# Side-chain replacements in an antibody Fv against a streptococcal DUF2969 protein

The target was a DUF2969 domain-containing protein from Streptococcus.

Target sequence: MSKKDKKITVEIVEGKVNLSNSEVNGFQLKIGRKVIGSIVEMDEKFAVVQNNDVLSFHKSMDLAVSNIIEKYNLNH

Starting Fv, numbered sequentially along each chain: VH: QVQLLQSGAELVRPGSSVKISCKASGYTFTDYKMHWVKQRPGQGLEWIGQIDPEDGETHYNGNFRDKATLTADKSSSTAYMHLSSLTSEDSAVYFCARLVTGLNADDYWGQGTLVTVSA VL: DIQMTQSPASLSVSVGETVTITCRASENVYLFLIWYQQKQGKSPQLLVYATSKLADGVPSRFSGSGSGTQYSLKINSLQSEDFGSYYCQHNLGYRLTFGAGTKLEIK

Folding the sequences together gives this model.
Amino acid sequence: MSKKDKKITVEIVEGKVNLSNSEVNGFQLKIGRKVIGSIVEMDEKFAVVQNNDVLSFHKSMDLAVSNIIEKYNLNH
Amino acid sequence: QVQLLQSGAELVRPGSSVKISCKASGYTFTDYKMHWVKQRPGQGLEWIGQIDPEDGETHYNGNFRDKATLTADKSSSTAYMHLSSLTSEDSAVYFCARLVTGLNADDYWGQGTLVTVSA
Amino acid sequence: DIQMTQSPASLSVSVGETVTITCRASENVYLFLIWYQQKQGKSPQLLVYATSKLADGVPSRFSGSGSGTQYSLKINSLQSEDFGSYYCQHNLGYRLTFGAGTKLEIK
Repeated sequence: MSKKDKKITVEIVEGKVNLSNSEVNGFQLKIGRKVIGSIVEMDEKFAVVQNNDVLSFHKSMDLAVSNIIEKYNLNH
Repeated sequence: QVQLLQSGAELVRPGSSVKISCKASGYTFTDYKMHWVKQRPGQGLEWIGQIDPEDGETHYNGNFRDKATLTADKSSSTAYMHLSSLTSEDSAVYFCARLVTGLNADDYWGQGTLVTVSA
Repeated sequence: DIQMTQSPASLSVSVGETVTITCRASENVYLFLIWYQQKQGKSPQLLVYATSKLADGVPSRFSGSGSGTQYSLKINSLQSEDFGSYYCQHNLGYRLTFGAGTKLEIK
């Protein structure tokens, strides 16, 4: 297990997110310099975005954040 | 077993300084952030700051920026907090703590160090 | 810095009652919300992390909830060992903040 996983400090910052070959305004979840997930608000839903694609939609920002964190925990 | 053992109580005069130690054992010291927390008698908890013992990076509550300085000694697995220009407002118990992250449930607290600033 | 407004400041209640303590953050903390219990003369102890997850050994009469800026700790069927002080804290980002605390006195 890497030392970064033991010292997790999650930041959420506004920033550009690549989606469908465009840049849109959104949010990035970061641990240190690593972006662990991105979120774009569309039509009153919150899309979790990775590698230019939407992975899931959520009814609230909190749920989208939780989704990213849970996936991160499962893979680390 | 994880243990954070703090230095003993201090009785000091206004205008002086104090350095509190927090010796960690039972885990790899440089793998976790160390936090410091103030509690005046009969009052609530107040976060002072944190340090990453690996590289010495610090973050402070703005109210403590000119009051507290956090350092860590990797070779002795000991974190330090230096408090300067002491006043009666600095009389408190000070805790070191390895706080939970948003991703796990383990926290550990030192026993507290009483600092009394007496005119 | 994100401010945490905790209420009530104190409560005097009987064993067996249900208590709710609330905590409001000055901005969204996205479920990065923690509750501590502190007995007189002791270090704080973790009760709840990530808003609703109970720390190991914490009785199921404790529960946490909330979202956005509004969070709560509920104690059902209060026991005599539950007296003490309770604090919320957020841990989003590098700078943390505690609420002012709630003193829970058992009649």

All structures and outcomes here were computed, and none has been tested experimentally.

## Round 1: VH Y32N/E54R and VL Y30F

VH Y32N/E54R with VL Y30F was expected to reduce affinity sharply relative to the starting baseline. VH Y32 had rested against target K6, VH E54 had grazed target K7, and VL Y30 had covered target I12, M61 and V65. The variant had no reliable binding pose, so its contacts and the replacement responsible remained unknown.

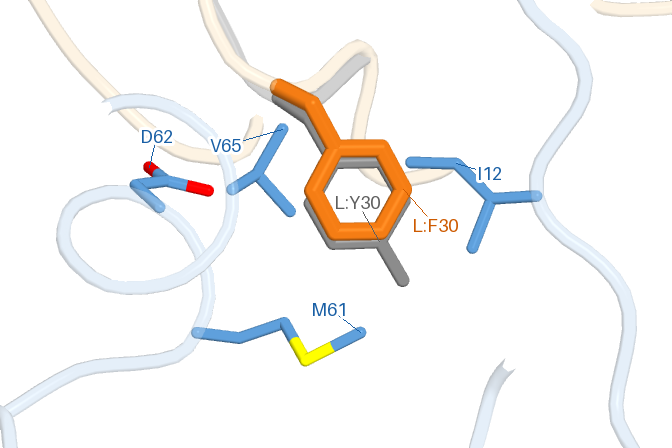
VL Y30F overlaid on the baseline pose by target I12, M61 and V65, with the old side chain gray, the new one orange and target residues blue. These views use one predicted model apiece and draw its polar contacts as dashes; the text follows the consensus of the predictions, so the two can differ.

## Round 2: VL Y30L

On its own, VL Y30L was expected to cause a large loss of affinity. No dependable pose emerged. Leucine is hydrophobic but shorter than tyrosine, which suggested that hydrophobicity alone was insufficient over target I12, M61 and V65.

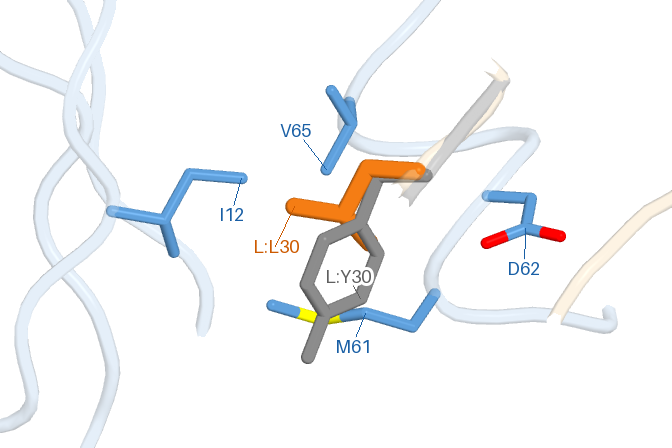
VL Y30L overlaid on the baseline pose by target I12, M61 and V65.

## Round 3: VH Y32W/E54Y and VL F32W

Combining VH Y32W/E54Y with VL F32W was expected to reduce affinity greatly. All three side chains grew, and the complex could not be modelled convincingly. VL F32 had lain against target V10 and I69, where tryptophan may have been too bulky, although either VH replacement could also have been responsible.

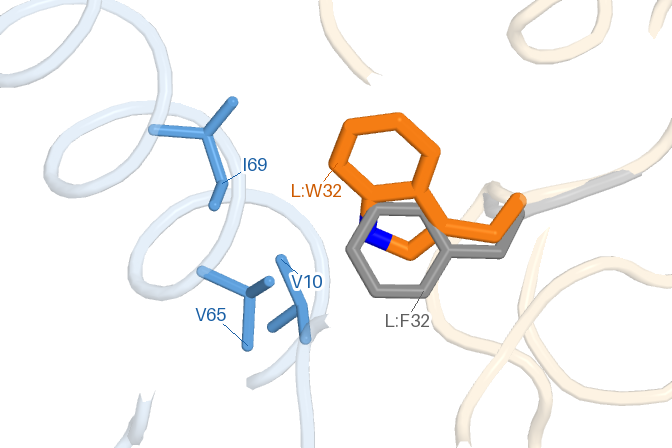
VL F32W overlaid on the baseline pose by target V10, V65 and I69.

## Round 4: VL Y30R

A steep drop in affinity was expected from VL Y30R. The pose was again unresolved. Arginine offered length, but its flexible, charged side chain was probably a poor substitute for a flat ring on the nonpolar patch at target I12, M61 and V65.

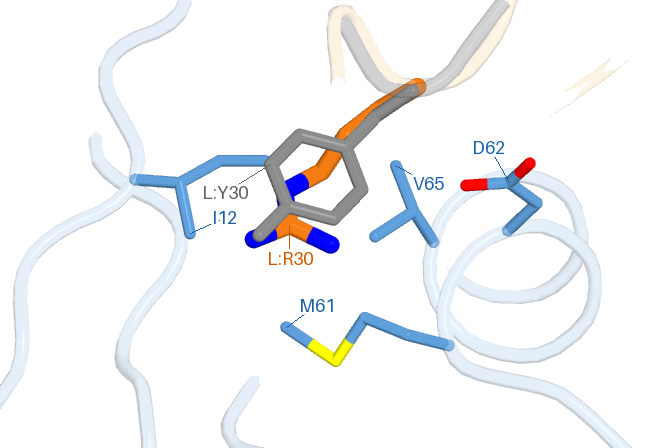
VL Y30R overlaid on the baseline pose by target I12, M61 and V65.

## Round 5: VH D31S/D52G and VL Y30F

VH D31S/D52G with VL Y30F was expected to reduce affinity substantially. The VH replacements removed the aspartates that had formed salt bridges with target K6 and K7, while VL Y30F removed only a hydroxyl. Without a trustworthy pose or separate variants, these effects could not be untangled.

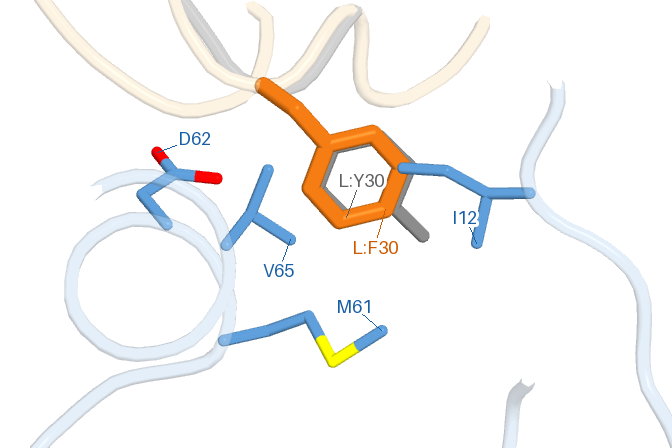
VL Y30F overlaid on the baseline pose by target I12, M61, D62 and V65.

## Round 6: VL L31I

VL L31I was expected to enhance affinity greatly, and it became the baseline. Leucine had touched only D62 on the target helix, whereas isoleucine also reached V65 and S66. Its branch point, closer to the backbone, probably fitted that surface more snugly. Other contacts shifted too: VL Y30 left target V65, and VH L103 gained target E70 while losing I8 and Y72.

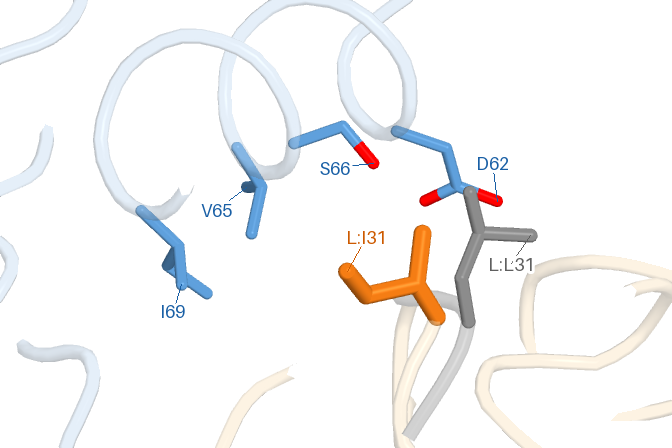
VL L31I beside target D62, V65 and S66.

## Round 7: VH D52N/E54G/L103I

Against the new baseline, VH D52N/E54G/L103I was expected to reduce affinity severely. It removed two negative charges near target K7 and reshaped the leucine lying on target I69 and E70. No credible pose was found, leaving it open whether charge or shape mattered more.

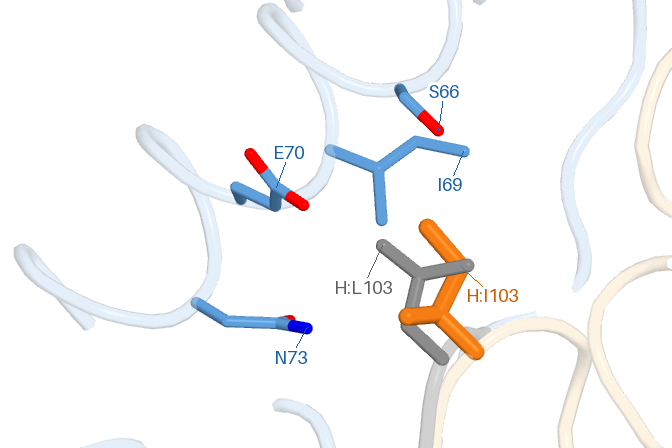
VH L103I overlaid on the baseline pose by target I69, E70 and N73.

## Round 8: VH D52E/E54R and VL G93Y

Much lower affinity was expected with VH D52E/E54R and VL G93Y. VL G93 had formed a backbone-to-backbone hydrogen bond with target V10, a close approach that a ring might obstruct. The VH replacements lengthened the acidic partner of target K7 and put a positive charge nearby. The pose was too uncertain to test either explanation.

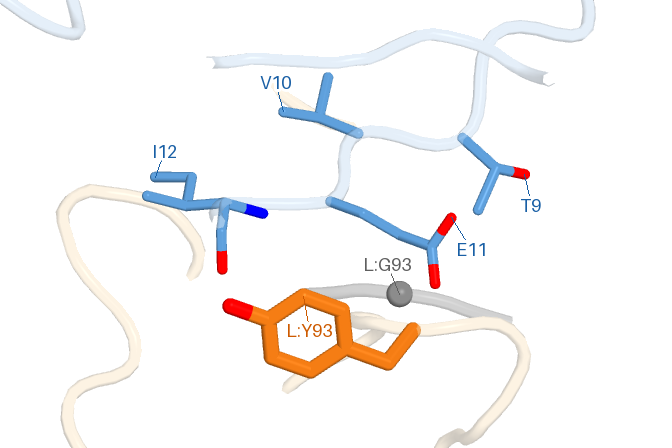
VL G93Y overlaid on the baseline pose by target T9, V10 and E11.

## Round 9: VH D31E and VL L92P/G93S

VH D31E plus VL L92P/G93S was expected to reduce affinity by a wide margin. No firm pose resulted. Adding proline and removing glycine both restrict a backbone, which may have disturbed the CDR-L3 contacts with target I12 and V10. The longer acid near target K6 could also have contributed.

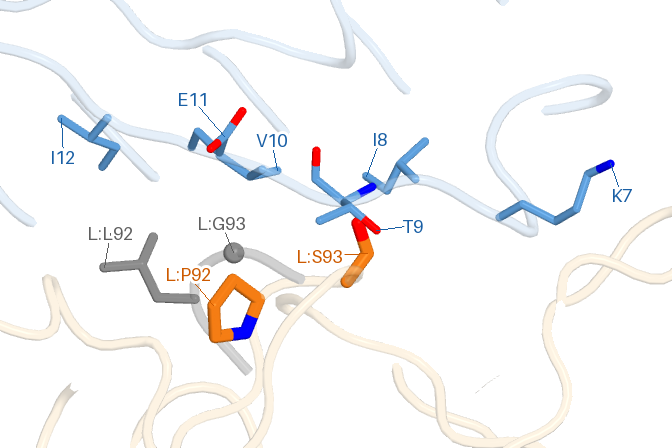
VL L92P/G93S overlaid on the baseline pose by target V10, E11 and I12.

## Round 10: VH T30K and VL L92I/Y94F

With VH T30K and VL L92I/Y94F, affinity was expected to fall considerably. VH T30 had made a backbone hydrogen bond to target K7, and lysine brought a like charge there. VL L92 had met target I12, and VL Y94 target T9 and E11. Both VL replacements were conservative, but with no reliable pose, none of the three could be singled out.

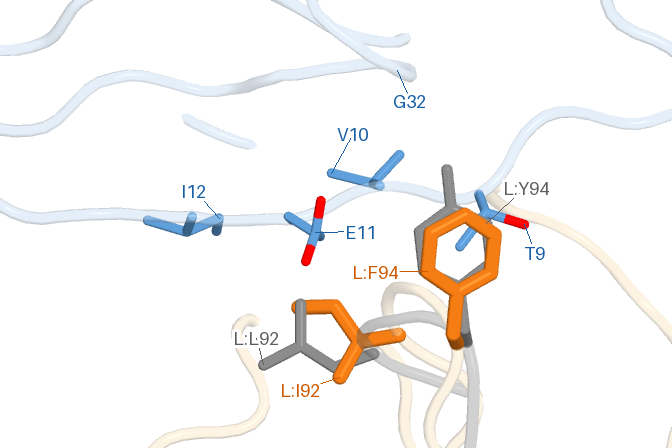
VL L92I/Y94F overlaid on the baseline pose by target T9, E11 and I12.

## Round 11: VH K33W/V100Q/N104D

VH K33W/V100Q/N104D was expected to enhance affinity, and all three replacements entered the baseline. Like the lysine before it, VH W33 contacted target K7 and hydrogen-bonded to T9, but it carried no positive charge. VH D52, D55 and E57 gained salt bridges with target K4, while VH Y32 left target K6.

Less repulsion near the target lysines was a plausible reason. VH positions 100 and 104 made no lasting target contact before or after, though an indirect contribution remained possible.

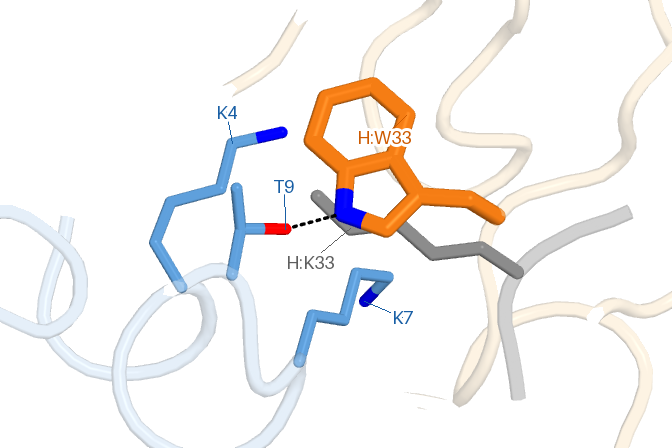
VH K33W beside target K4, K7 and T9.

## Round 12: VH D31E/T101P and VL Y94H

VH D31E/T101P together with VL Y94H was expected to reduce affinity drastically. By then VH D31 only brushed target K7. Proline may have bent CDR-H3 where VH T101 met target I8, and histidine offered a smaller ring to target T9 and E11. An unresolved pose left both ideas tentative.

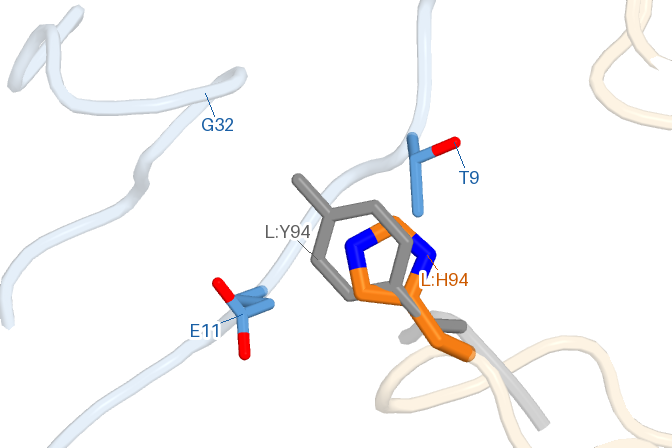
VL Y94H overlaid on the baseline pose by target T9 and E11.

## Round 13: VH Y32E and VL Y30K/G93L

The expected effect of VH Y32E with VL Y30K/G93L was a major reduction in affinity. No convincing pose appeared. VH Y32 had only skimmed target K7, so the VL replacements seemed likelier causes: one put a charge by target I12 and M61, and the other added bulk where the backbone met target V10.

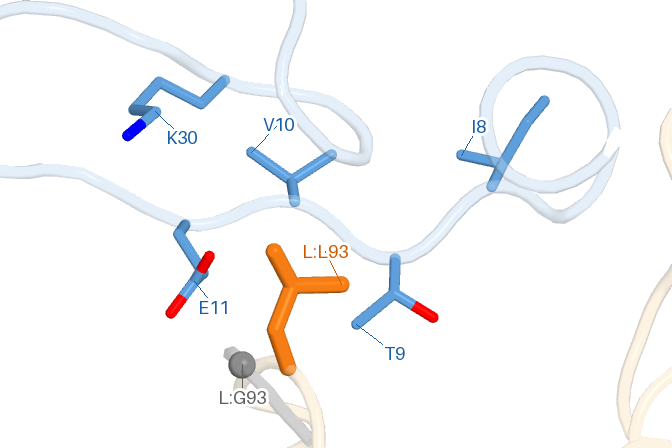
VL G93L overlaid on the baseline pose by target T9, V10 and E11.

## Round 14: VH D31W/L103S and VL L92Y

VH D31W/L103S with VL L92Y was expected to reduce affinity. VH W31 lay against target K3 and K4 and hydrogen-bonded to the backbone of K4, K6 and K7. VL Y92 kept target I12, hydrogen-bonded to its backbone and reached E11. VH Y32 and T101 also picked up target K6.

However, VH position 103 traded hydrophobic contact with target I69 for a hydrogen bond to N73, and the salt bridges to target K4 disappeared. These losses may have outweighed the additions.

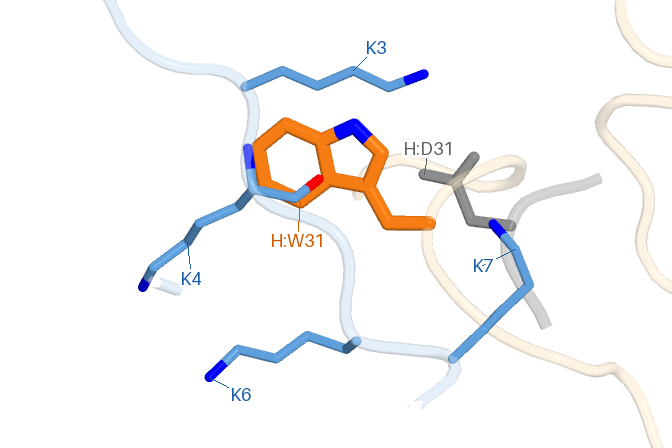
VH D31W beside target K3, K4, K6 and K7.

## Round 15: VH D31T/D52G/A105P

VH D31T/D52G/A105P was expected to enhance affinity, and it became the baseline. Where aspartate had hardly met the target, VH T31 formed backbone-to-backbone hydrogen bonds with target K6 and K7, and VH Y32 returned to K6. VH P105, like the alanine, made no lasting target contact.

VH G52 gave up the salt bridges to target K4 and K7, VH D55 and E57 also released K4, and VH T30 lost its hydrogen bond to K7. Backbone pairing may have compensated, but similar pairing in round 14 had not sufficed, so the contacts explained the result only partly.

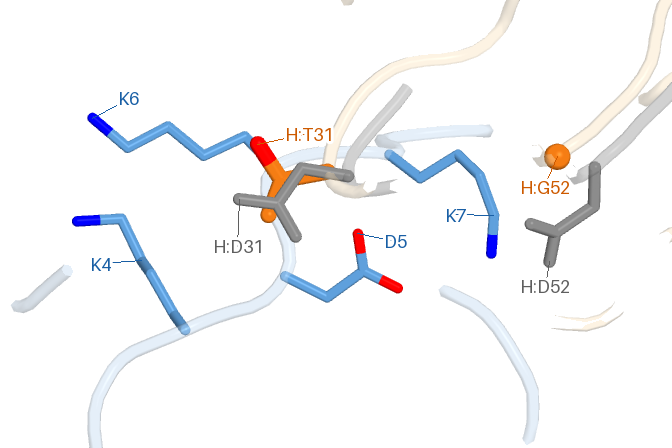
VH D31T/D52G beside target K4, K6 and K7.

## The final design

The best design carried VH D31T/K33W/D52G/V100Q/N104D/A105P and VL L31I. It had a confidently modelled interface and was expected to bind far more tightly than the starting Fv.

Final sequence: VH: QVQLLQSGAELVRPGSSVKISCKASGYTFTTYWMHWVKQRPGQGLEWIGQIGPEDGETHYNGNFRDKATLTADKSSSTAYMHLSSLTSEDSAVYFCARLQTGLDPDDYWGQGTLVTVSA VL: DIQMTQSPASLSVSVGETVTITCRASENVYIFLIWYQQKQGKSPQLLVYATSKLADGVPSRFSGSGSGTQYSLKINSLQSEDFGSYYCQHNLGYRLTFGAGTKLEIK

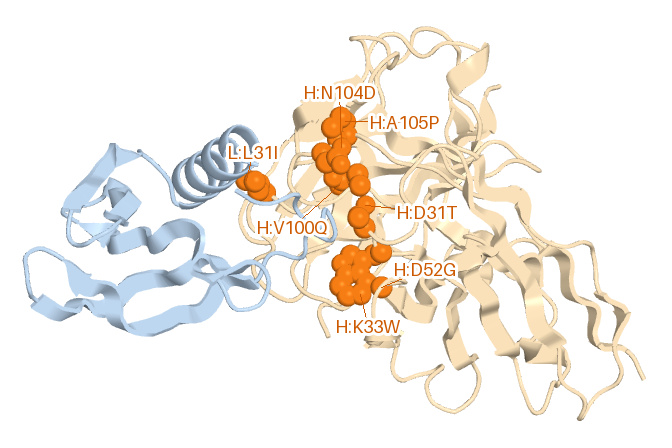
The final complex, with the target pale blue, the Fv pale orange and side chains that differ from the start as orange spheres.

## What this target wants from a binder

Along the target helix, the predictions favored closely fitted, largely nonpolar side chains: VL I31 on target D62, V65 and S66, VL F32 on target V65 and I69, and VH L103 on target I69 and E70. Isoleucine at VL 31 was the only gain traced to a single replacement. At VL 30, facing target I12 and M61, they favored tyrosine. Leucine and arginine each lowered predicted affinity alone, and phenylalanine and lysine appeared only in unfavorable combinations.

Along target K6 to I12, they favored backbone hydrogen bonds from VH T31 and VL G93, supported by aromatic VH Y32, VH W33 and VL Y94, with VH T101 on target I8 and VL L92 on target I12. Salt bridges to the target lysines proved dispensable in the final model.

The predictions argued against giving up the VL 30 tyrosine and, less firmly because replacements came in groups, against adding a side chain at VL 93, making VH 103 small and polar, or placing positive charge near the target lysines.